The target is a helix-turn-helix transcriptional regulator from Brucella.

Target sequence: MAAKQARSSDRHSSKLYLHEWLKKKQLTAEGLAEKLNTSKSVVSKLANGRQQYTQDWLERISFVFNCDPVALLRDPDCESADEILKKLDKDARERALKVLKALT

Starting nanobody, numbered sequentially along its chain: DVQLVESGGGLVQPGGSLRLSCAASGDTSSINLMGWYRQAPGKQRELVATITTKSVTNYADSVKGRFTISRDNAKNTVYLQMNSLRPEDTAVYYCNAWVISGDGDPAHYWGQGTLVTVSS

The two are predicted to dock like this:
């Protein structure tokens, strides 16, 4: 029964880039654990994938980092196409979108 | 179980102040973290501020410098001091308690909410 498989996180969750986010925010695992009122062990398990993250964990962690919960599932050092397009003026953005569409 | 009762909401002019209170009762020793969420009409609920049992705080960027969360351990009460209020702070404010057992599932307990209206 599909309803019996509704867990707090899916079975094939996206990678949580917690190590990378900690480095970007210059925060230790211990510092984050303090902000979350949990153990360094829990933070380490979340970072290593040994503990599945839940929506509650993503919400709490992203609140500490002042980012969207979804951003935690991307490498903070990799600039996305979305971010690149935002830097372009209107005419350049239109040209870039045409190129991107042509590649599909 | 944990019961949460909010108070202190009301109507205030822009630039004004309000202090929200959240009194916790029941099995309060199991509370790991408390906080305030808010939900404006037609918007998703958002986290505003949190405080741990060791008084470690965190805030949304939109309220930093204007809002202060604090706790009174003797009264099992958490406060949200809201200064320099703006129309965009208008929302129902919900108190939340987060209970995390060691290896158990986390549980959230919610108050009924208190309305804050900031209107010129």
């Amino acid at each position: 029964m599909a309803a019996k498989q509704a867990r707090s996180s899916d079975r094939h969750s996206s990678k949580l880039y917690l190590h990378e986010w900690l480095k970007k925010k210059q925060l230790t695992a211990e510092g984050l654990a303090e902000k979350l009122n949990t153990s360094k062990s829990v933070v380490s398990k979340l970072a290593n994938g040994r503990q599945q993250y839940t929506q509650d964990w993503l919400e709490r962690i992203s609140f500490v980092f002042n980012c969207d919960p979804v951003a935690l599932l991307r490498d903070p050092d990799c600039e996305s196409a979305d971010e690149i397009l935002k830097k372009l003026d209107k005419d350049a953005r239109e040209r870039a979108l045409k190129v991107l569409k042509a590649l599909t | 179980d944990v019961q949460l009762v909010e108070s202190g909401g009301g109507l205030v002019q822009p630039g004004g102040s309000l202090r929200l209170s959240c009194a916790a009762s029941g099995d309060t020793s199991s509370i790991n973290l408390m906080g305030w969420y808010r939900q404006a009409p037609g918007k998703q609920r958002e986290l505003v501020a949190t405080i741990t049992t060791k008084s470690v705080t965190n805030y949304a960027d939109s309220v930093k410098g204007r809002f202060t969360i604090s706790r009174d351990n003797a009264k099992n009460t958490v406060y949200l001091q809201m200064n320099s209020l703006r129309p965009e702070d208008t929302a129902v404010y919900y108190c939340n308690a987060w209970v995390i057992s060691g290896d158990g599932d986390p549980a959230h307990y919610w108050g009924q909410g208190t309305l804050v209206t900031v209107s010129s």

All structures and binding effects described here are computed, and none has been measured.

## Round 1: positions 52 and 59

The nanobody's Thr52, in CDR2, rests against target Asn37, while its Tyr59 grazes target Phe63 and Asn66. What happens with asparagine in place of Thr52 and phenylalanine in place of Tyr59?

The variant comes out far behind the starting design in the prediction. It has no reliable bound arrangement, and either mutation could be responsible.

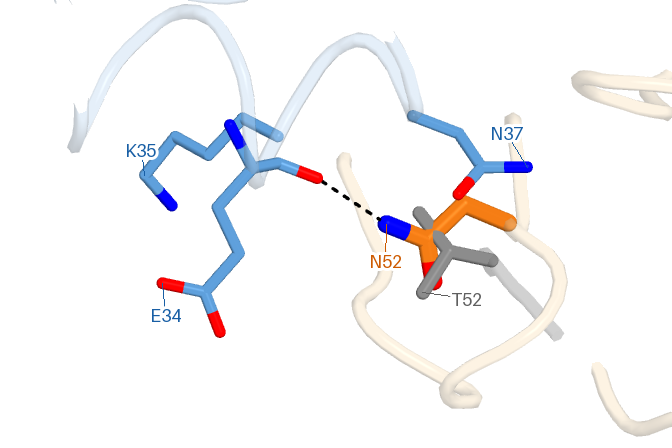
Asparagine in place of Thr52 near target Glu34, Lys35 and Asn37, with the old side chain gray, the new one orange and target residues blue. Dashes in these pictures mark polar contacts in a single prediction; the text counts only contacts that most of the models share.

## Round 2: positions 32 and 108

Binder Asn32, in CDR1, packs against and hydrogen-bonds with target Asn37, and binder His108, in CDR3, hydrogen-bonds to target Asp56. How do leucine in place of Asn32 and tryptophan in place of His108 fare?

The prediction puts them far behind the parent sequence, with no trustworthy complex. Both exchange a polar side chain for a more hydrophobic one, which may suit these polar partners poorly.

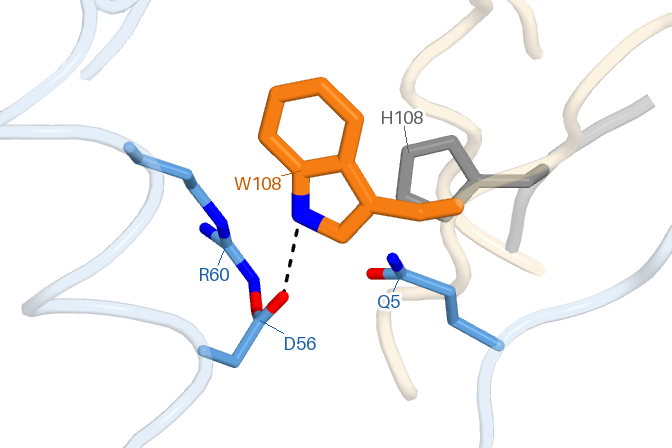
Tryptophan in place of His108, with target Gln5, Asp56 and Arg60.

## Round 3: position 106

Pro106, in the binder's CDR3, only brushes target Asp56. What does serine in place of Pro106 do?

It comes out ahead in the prediction and joins the parent sequence. Ser106 hydrogen-bonds to target Asp56, and the backbone of binder Gly104 gains a hydrogen bond to target Trp57. Serine probably helps by offering the carboxylate a donor, which proline lacks, and by letting the loop adjust.

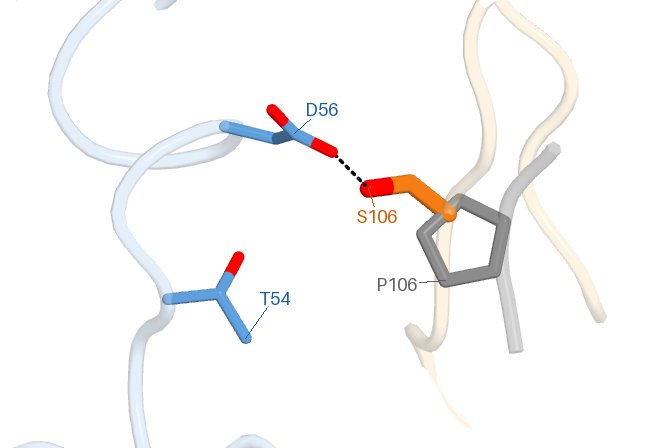
Serine in place of Pro106, with target Thr54 and Asp56.

## Round 4: position 58

Binder Asn58, in CDR2, lies against target Phe63 and hydrogen-bonds to its backbone. How does lysine in place of Asn58 compare?

Lysine comes out far behind in the prediction, and its placement on the target is uncertain. Its long, charged side chain probably cannot reproduce a short amide's fit.

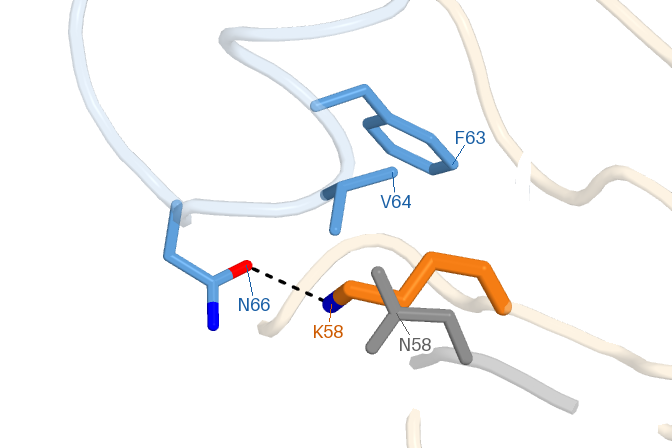
Lysine in place of Asn58, with target Phe63, Val64 and Asn66.

## Round 5: position 58

With the same binder amide contacting target Phe63, what about aspartate in place of Asn58?

This variant also lands far behind in the prediction, without a dependable pose. Aspartate keeps the shape but adds a charge and cannot donate a hydrogen bond, suggesting that asparagine donates to the target's backbone carbonyl.

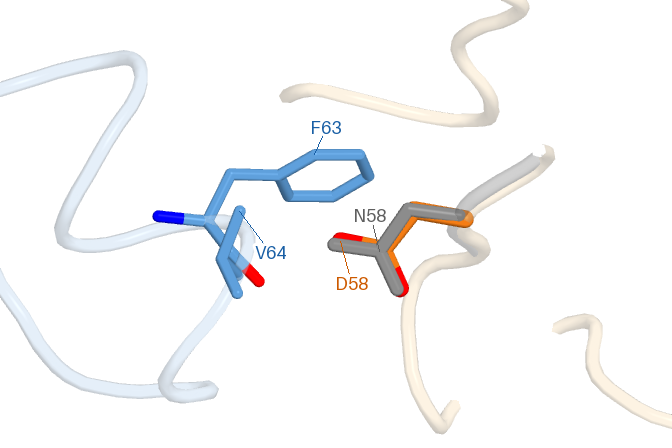
Aspartate in place of Asn58, overlaid on the earlier pose, with target Phe63 and Val64.

## Round 6: position 58

What follows from proline in place of Asn58, the binder residue bonded to the backbone of target Phe63?

The prediction leaves proline far behind and settles on no convincing complex. Proline has no donor to offer and may also distort the nanobody's strand.

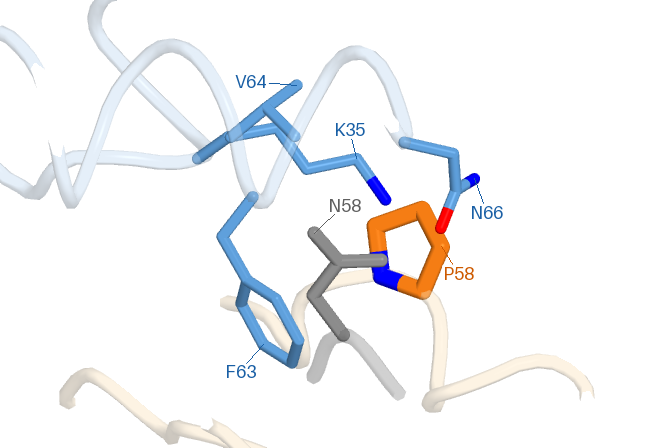
Proline in place of Asn58, overlaid on the earlier pose, with target Lys35, Phe63, Val64 and Asn66.

## Round 7: position 52

Binder Thr52 packs against Asn37 in a target loop. What is the effect of tyrosine in place of Thr52?

Tyrosine comes out far behind in the prediction, with no reliable docking. The ring may be too large for this spot.

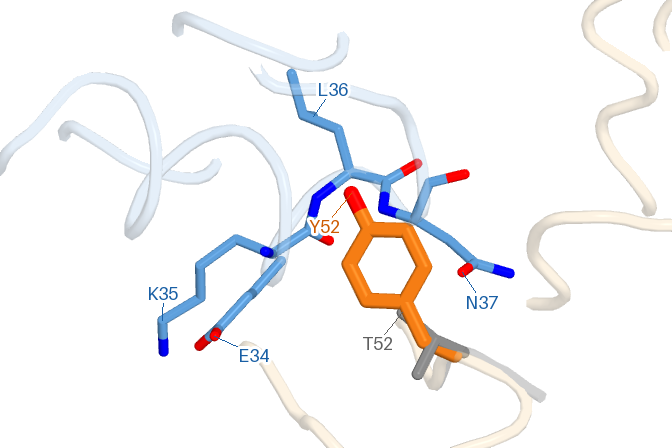
Tyrosine in place of Thr52, overlaid on the earlier pose, with target Glu34, Lys35, Leu36 and Asn37.

## Round 8: positions 33 and 59

The binder's Leu33, in CDR1, packs against target Leu36, and its Tyr59 skims target Phe63 and Asn66. Where do isoleucine in place of Leu33 and asparagine in place of Tyr59 leave the design?

It comes out ahead in the prediction, and both mutations are kept. Ile33 still meets target Leu36, and Asn59 just reaches target Phe63. These similar contacts neither explain the gain nor show which mutation supplies it.

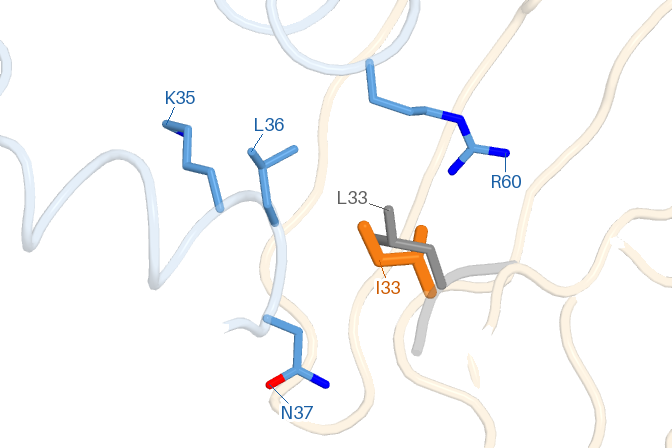
Isoleucine in place of Leu33, with target Lys35, Leu36, Asn37 and Arg60.

## Round 9: positions 52 and 100

Binder Thr52 sits against target Asn37, and binder Ile100, in CDR3, against target Trp57. How do leucine in place of Thr52 and asparagine in place of Ile100 perform?

Together they fall far behind in the prediction, and no credible pose emerges. Every replacement tried for Thr52 is larger, so crowding is plausible, though the mutation at 100 may contribute.

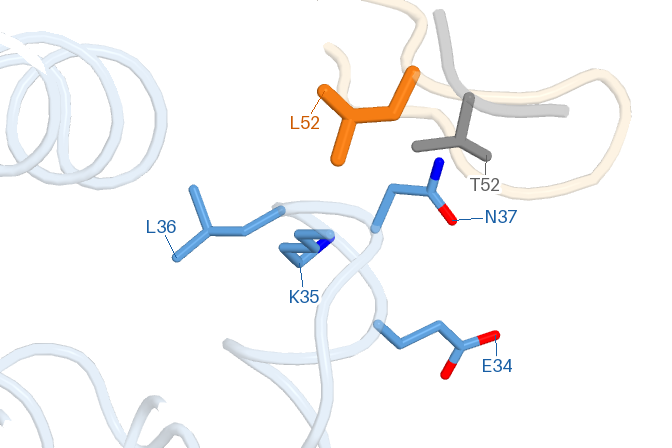
Leucine in place of Thr52, with target Glu34, Lys35, Leu36 and Asn37.

## Round 10: positions 33 and 108

Binder Ile33 packs against target Leu36, while binder His108 touches and hydrogen-bonds to target Asp56. What comes of serine in place of Ile33 and glutamine in place of His108?

This pair comes out ahead in the prediction and enters the parent sequence. The pose shifts: Ser33 hydrogen-bonds to target Arg60, and Gln108 only packs against target Asp56. Binder Trp98 now reaches target Leu36 and hydrogen-bonds to Asp56, while the backbone of binder Asp103 bonds to target Lys45.

Binder Tyr37 loses its packing on target Glu59 and its bond to Arg60, and binder Val56 eases off target Lys35. The smaller serine may let Trp98 settle in, but neither mutation is tested alone.

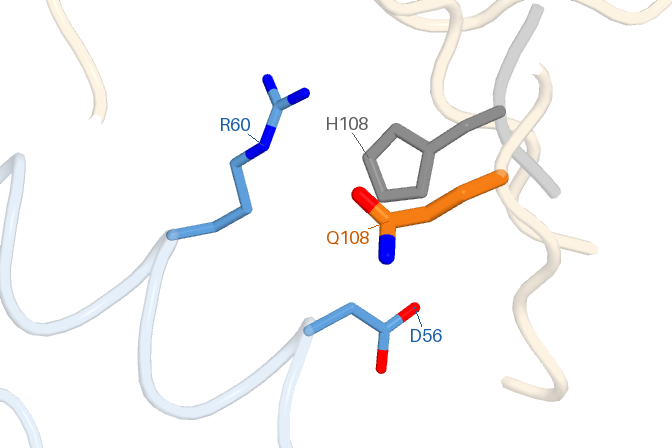
Glutamine in place of His108, with target Asp56 and Arg60.

## Round 11: positions 100 and 106

Binder Ile100 packs against target Thr38 and Trp57, while binder Ser106 bonds to target Asp56 and touches Trp57. What results from methionine in place of Ile100 and arginine in place of Ser106?

The prediction places this variant far behind. Met100 makes no lasting contact, and Arg106 touches target Trp57 but, despite its charge, forms no bond to Asp56. Binder Trp98 and Asp103 lose their newly gained contacts, which probably outweighs gains elsewhere, such as a bond from binder Gln108 to target Asp56.

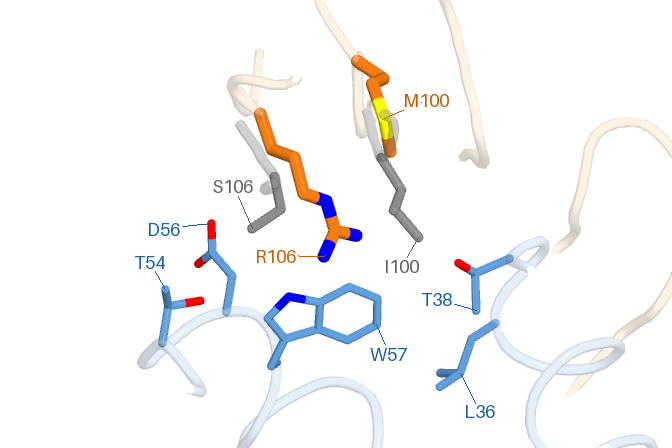
Arginine in place of Ser106 and methionine in place of Ile100, with target Leu36, Thr38, Asp56 and Trp57.

## Round 12: positions 100 and 102

In CDR3, Ile100 lies against target Thr38 and Trp57, and Gly102 grazes target Val42. How does the binder fare with tyrosine in place of Ile100 and lysine in place of Gly102?

It comes out far behind in the prediction. Tyr100 keeps the old contacts, adds target Asn37, and hydrogen-bonds to target Arg60 and the Leu36 backbone, while Lys102 finds no steady partner. Binder Trp98 and Asp103 again lose their recent gains, so the added bulk may displace the loop.

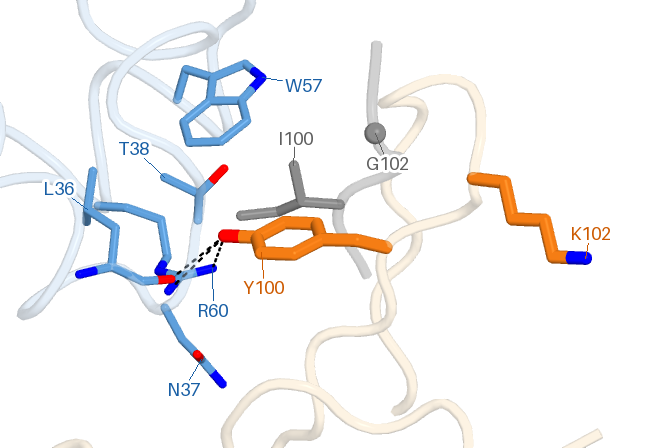
Tyrosine in place of Ile100 and lysine in place of Gly102, with target Leu36, Asn37, Thr38, Trp57 and Arg60.

## Round 13: positions 100 and 108

Binder Ile100 contacts target Thr38 and Trp57, and binder Gln108 rests on target Asp56. What about asparagine in place of Ile100 and leucine in place of Gln108?

The pair comes out behind in the prediction, though less severely. Asn100 hydrogen-bonds to target Thr38 and still touches Trp57, and Leu108 stays against target Asp56. The likely costs are a lost bond from binder Asp103 to target Lys45 and a nonpolar group beside a charge.

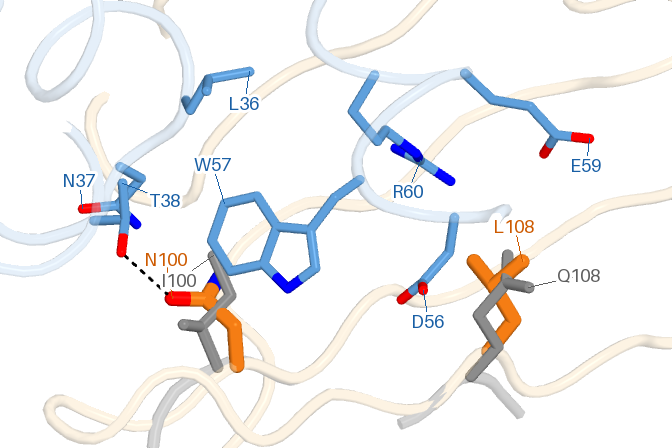
Asparagine in place of Ile100 and leucine in place of Gln108, with target Thr38, Asp56, Trp57 and Arg60.

## Round 14: positions 56 and 106

Binder Val56, in CDR2, lightly touches target Lys35, while binder Ser106 bonds to target Asp56 and contacts Trp57. What happens with isoleucine in place of Val56 and proline in place of Ser106?

In the prediction, the variant trails far behind. Ile56 packs against target Glu34 and Lys35, but Pro106 keeps only the Trp57 contact. Binder Trp98 leaves target Asp56, although binder Gln108 now bonds to it, and binder Asp103 releases target Lys45. Given round 3, losing serine is the likelier cause.

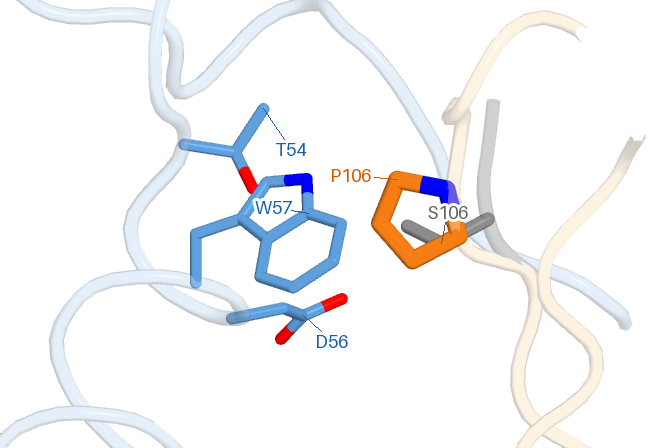
Proline in place of Ser106, with the old binder overlaid on the new pose, near target Thr54, Asp56 and Trp57.

## Round 15: positions 59 and 104

Binder Asn59 brushes target Phe63, and the backbone of binder Gly104 hydrogen-bonds to target Gln51 and Trp57. How do isoleucine in place of Asn59 and valine in place of Gly104 compare?

They come out far behind in the prediction, with no well-defined complex. Valine may resist a backbone shape that glycine allows, though isoleucine could share the blame.

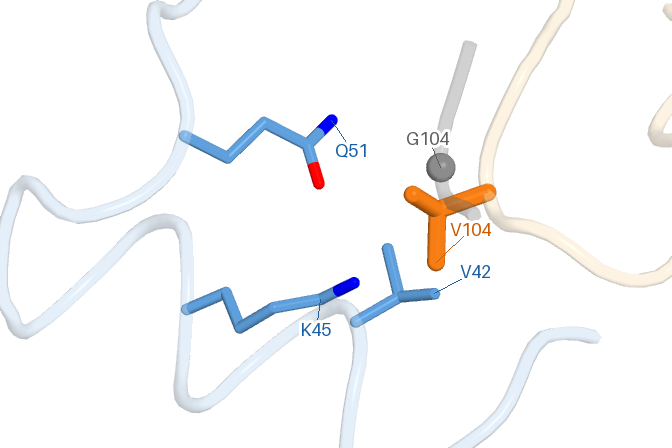
Valine in place of Gly104, overlaid on the earlier pose, with target Val42, Lys45 and Gln51.

## Round 16: positions 58 and 104

Binder Asn58 bonds to target Phe63, and binder Gly104 to target Gln51 and Trp57. What do glycine in place of Asn58 and arginine in place of Gly104 do?

The prediction puts them far behind the parent sequence. Gly58 hardly reaches target Phe63, and Arg104 merely packs against target Gln51. The hydrogen bonds at both positions disappear, as does binder Asp103's bond to target Lys45, which probably explains the drop.

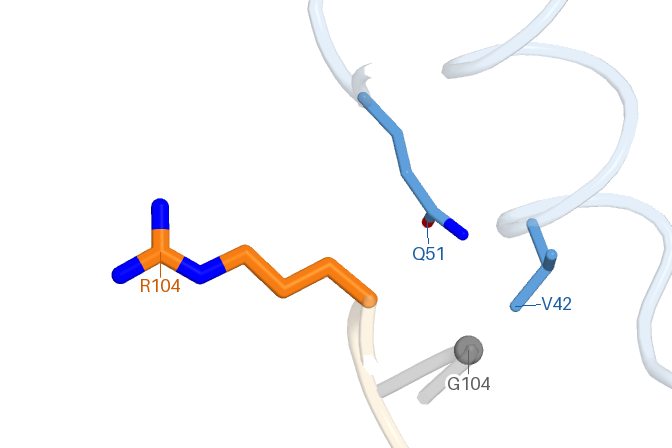
Arginine in place of Gly104, with target Val42 and Gln51.

## What the predictions favor

The best design, from round 10, carries Ser33, Asn59, Ser106 and Gln108. It comes out far ahead of the start in the prediction, with a confidently modelled interface.

Its sequence: DVQLVESGGGLVQPGGSLRLSCAASGDTSSINSMGWYRQAPGKQRELVATITTKSVTNNADSVKGRFTISRDNAKNTVYLQMNSLRPEDTAVYYCNAWVISGDGDSAQYWGQGTLVTVSS

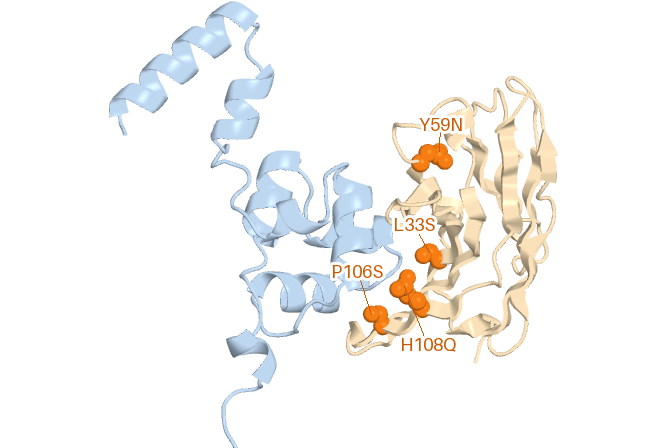
The final complex, with the target pale blue, the binder pale orange and side chains that differ from the start as orange spheres.

Around the target's helical Asp56, Trp57 and Arg60, the predictions favor an aromatic core, binder Trp98, ringed by small polar groups. Binder Ser106 bonds to Asp56, while binder Ser33 and Asn96 bond to Arg60. Compact Ile100 and flexible Gly104 appear to suit the CDR3 loop, whose backbone reaches target Lys45, Gln51 and Trp57.

Target Phe63 is covered by binder Leu47, Thr50 and Ala60, and its backbone favors the neutral amide of binder Asn58. Target Asn37 takes hydrogen bonds from binder Asn32 and Thr53, with small Thr52 alongside.

The predictions argue against replacing binder Asn58, enlarging Thr52 or putting proline at 106. Less certainly, since those mutations come in pairs, they discourage side chains at 104 and added CDR3 bulk that gains local contacts while disturbing the rest of the loop.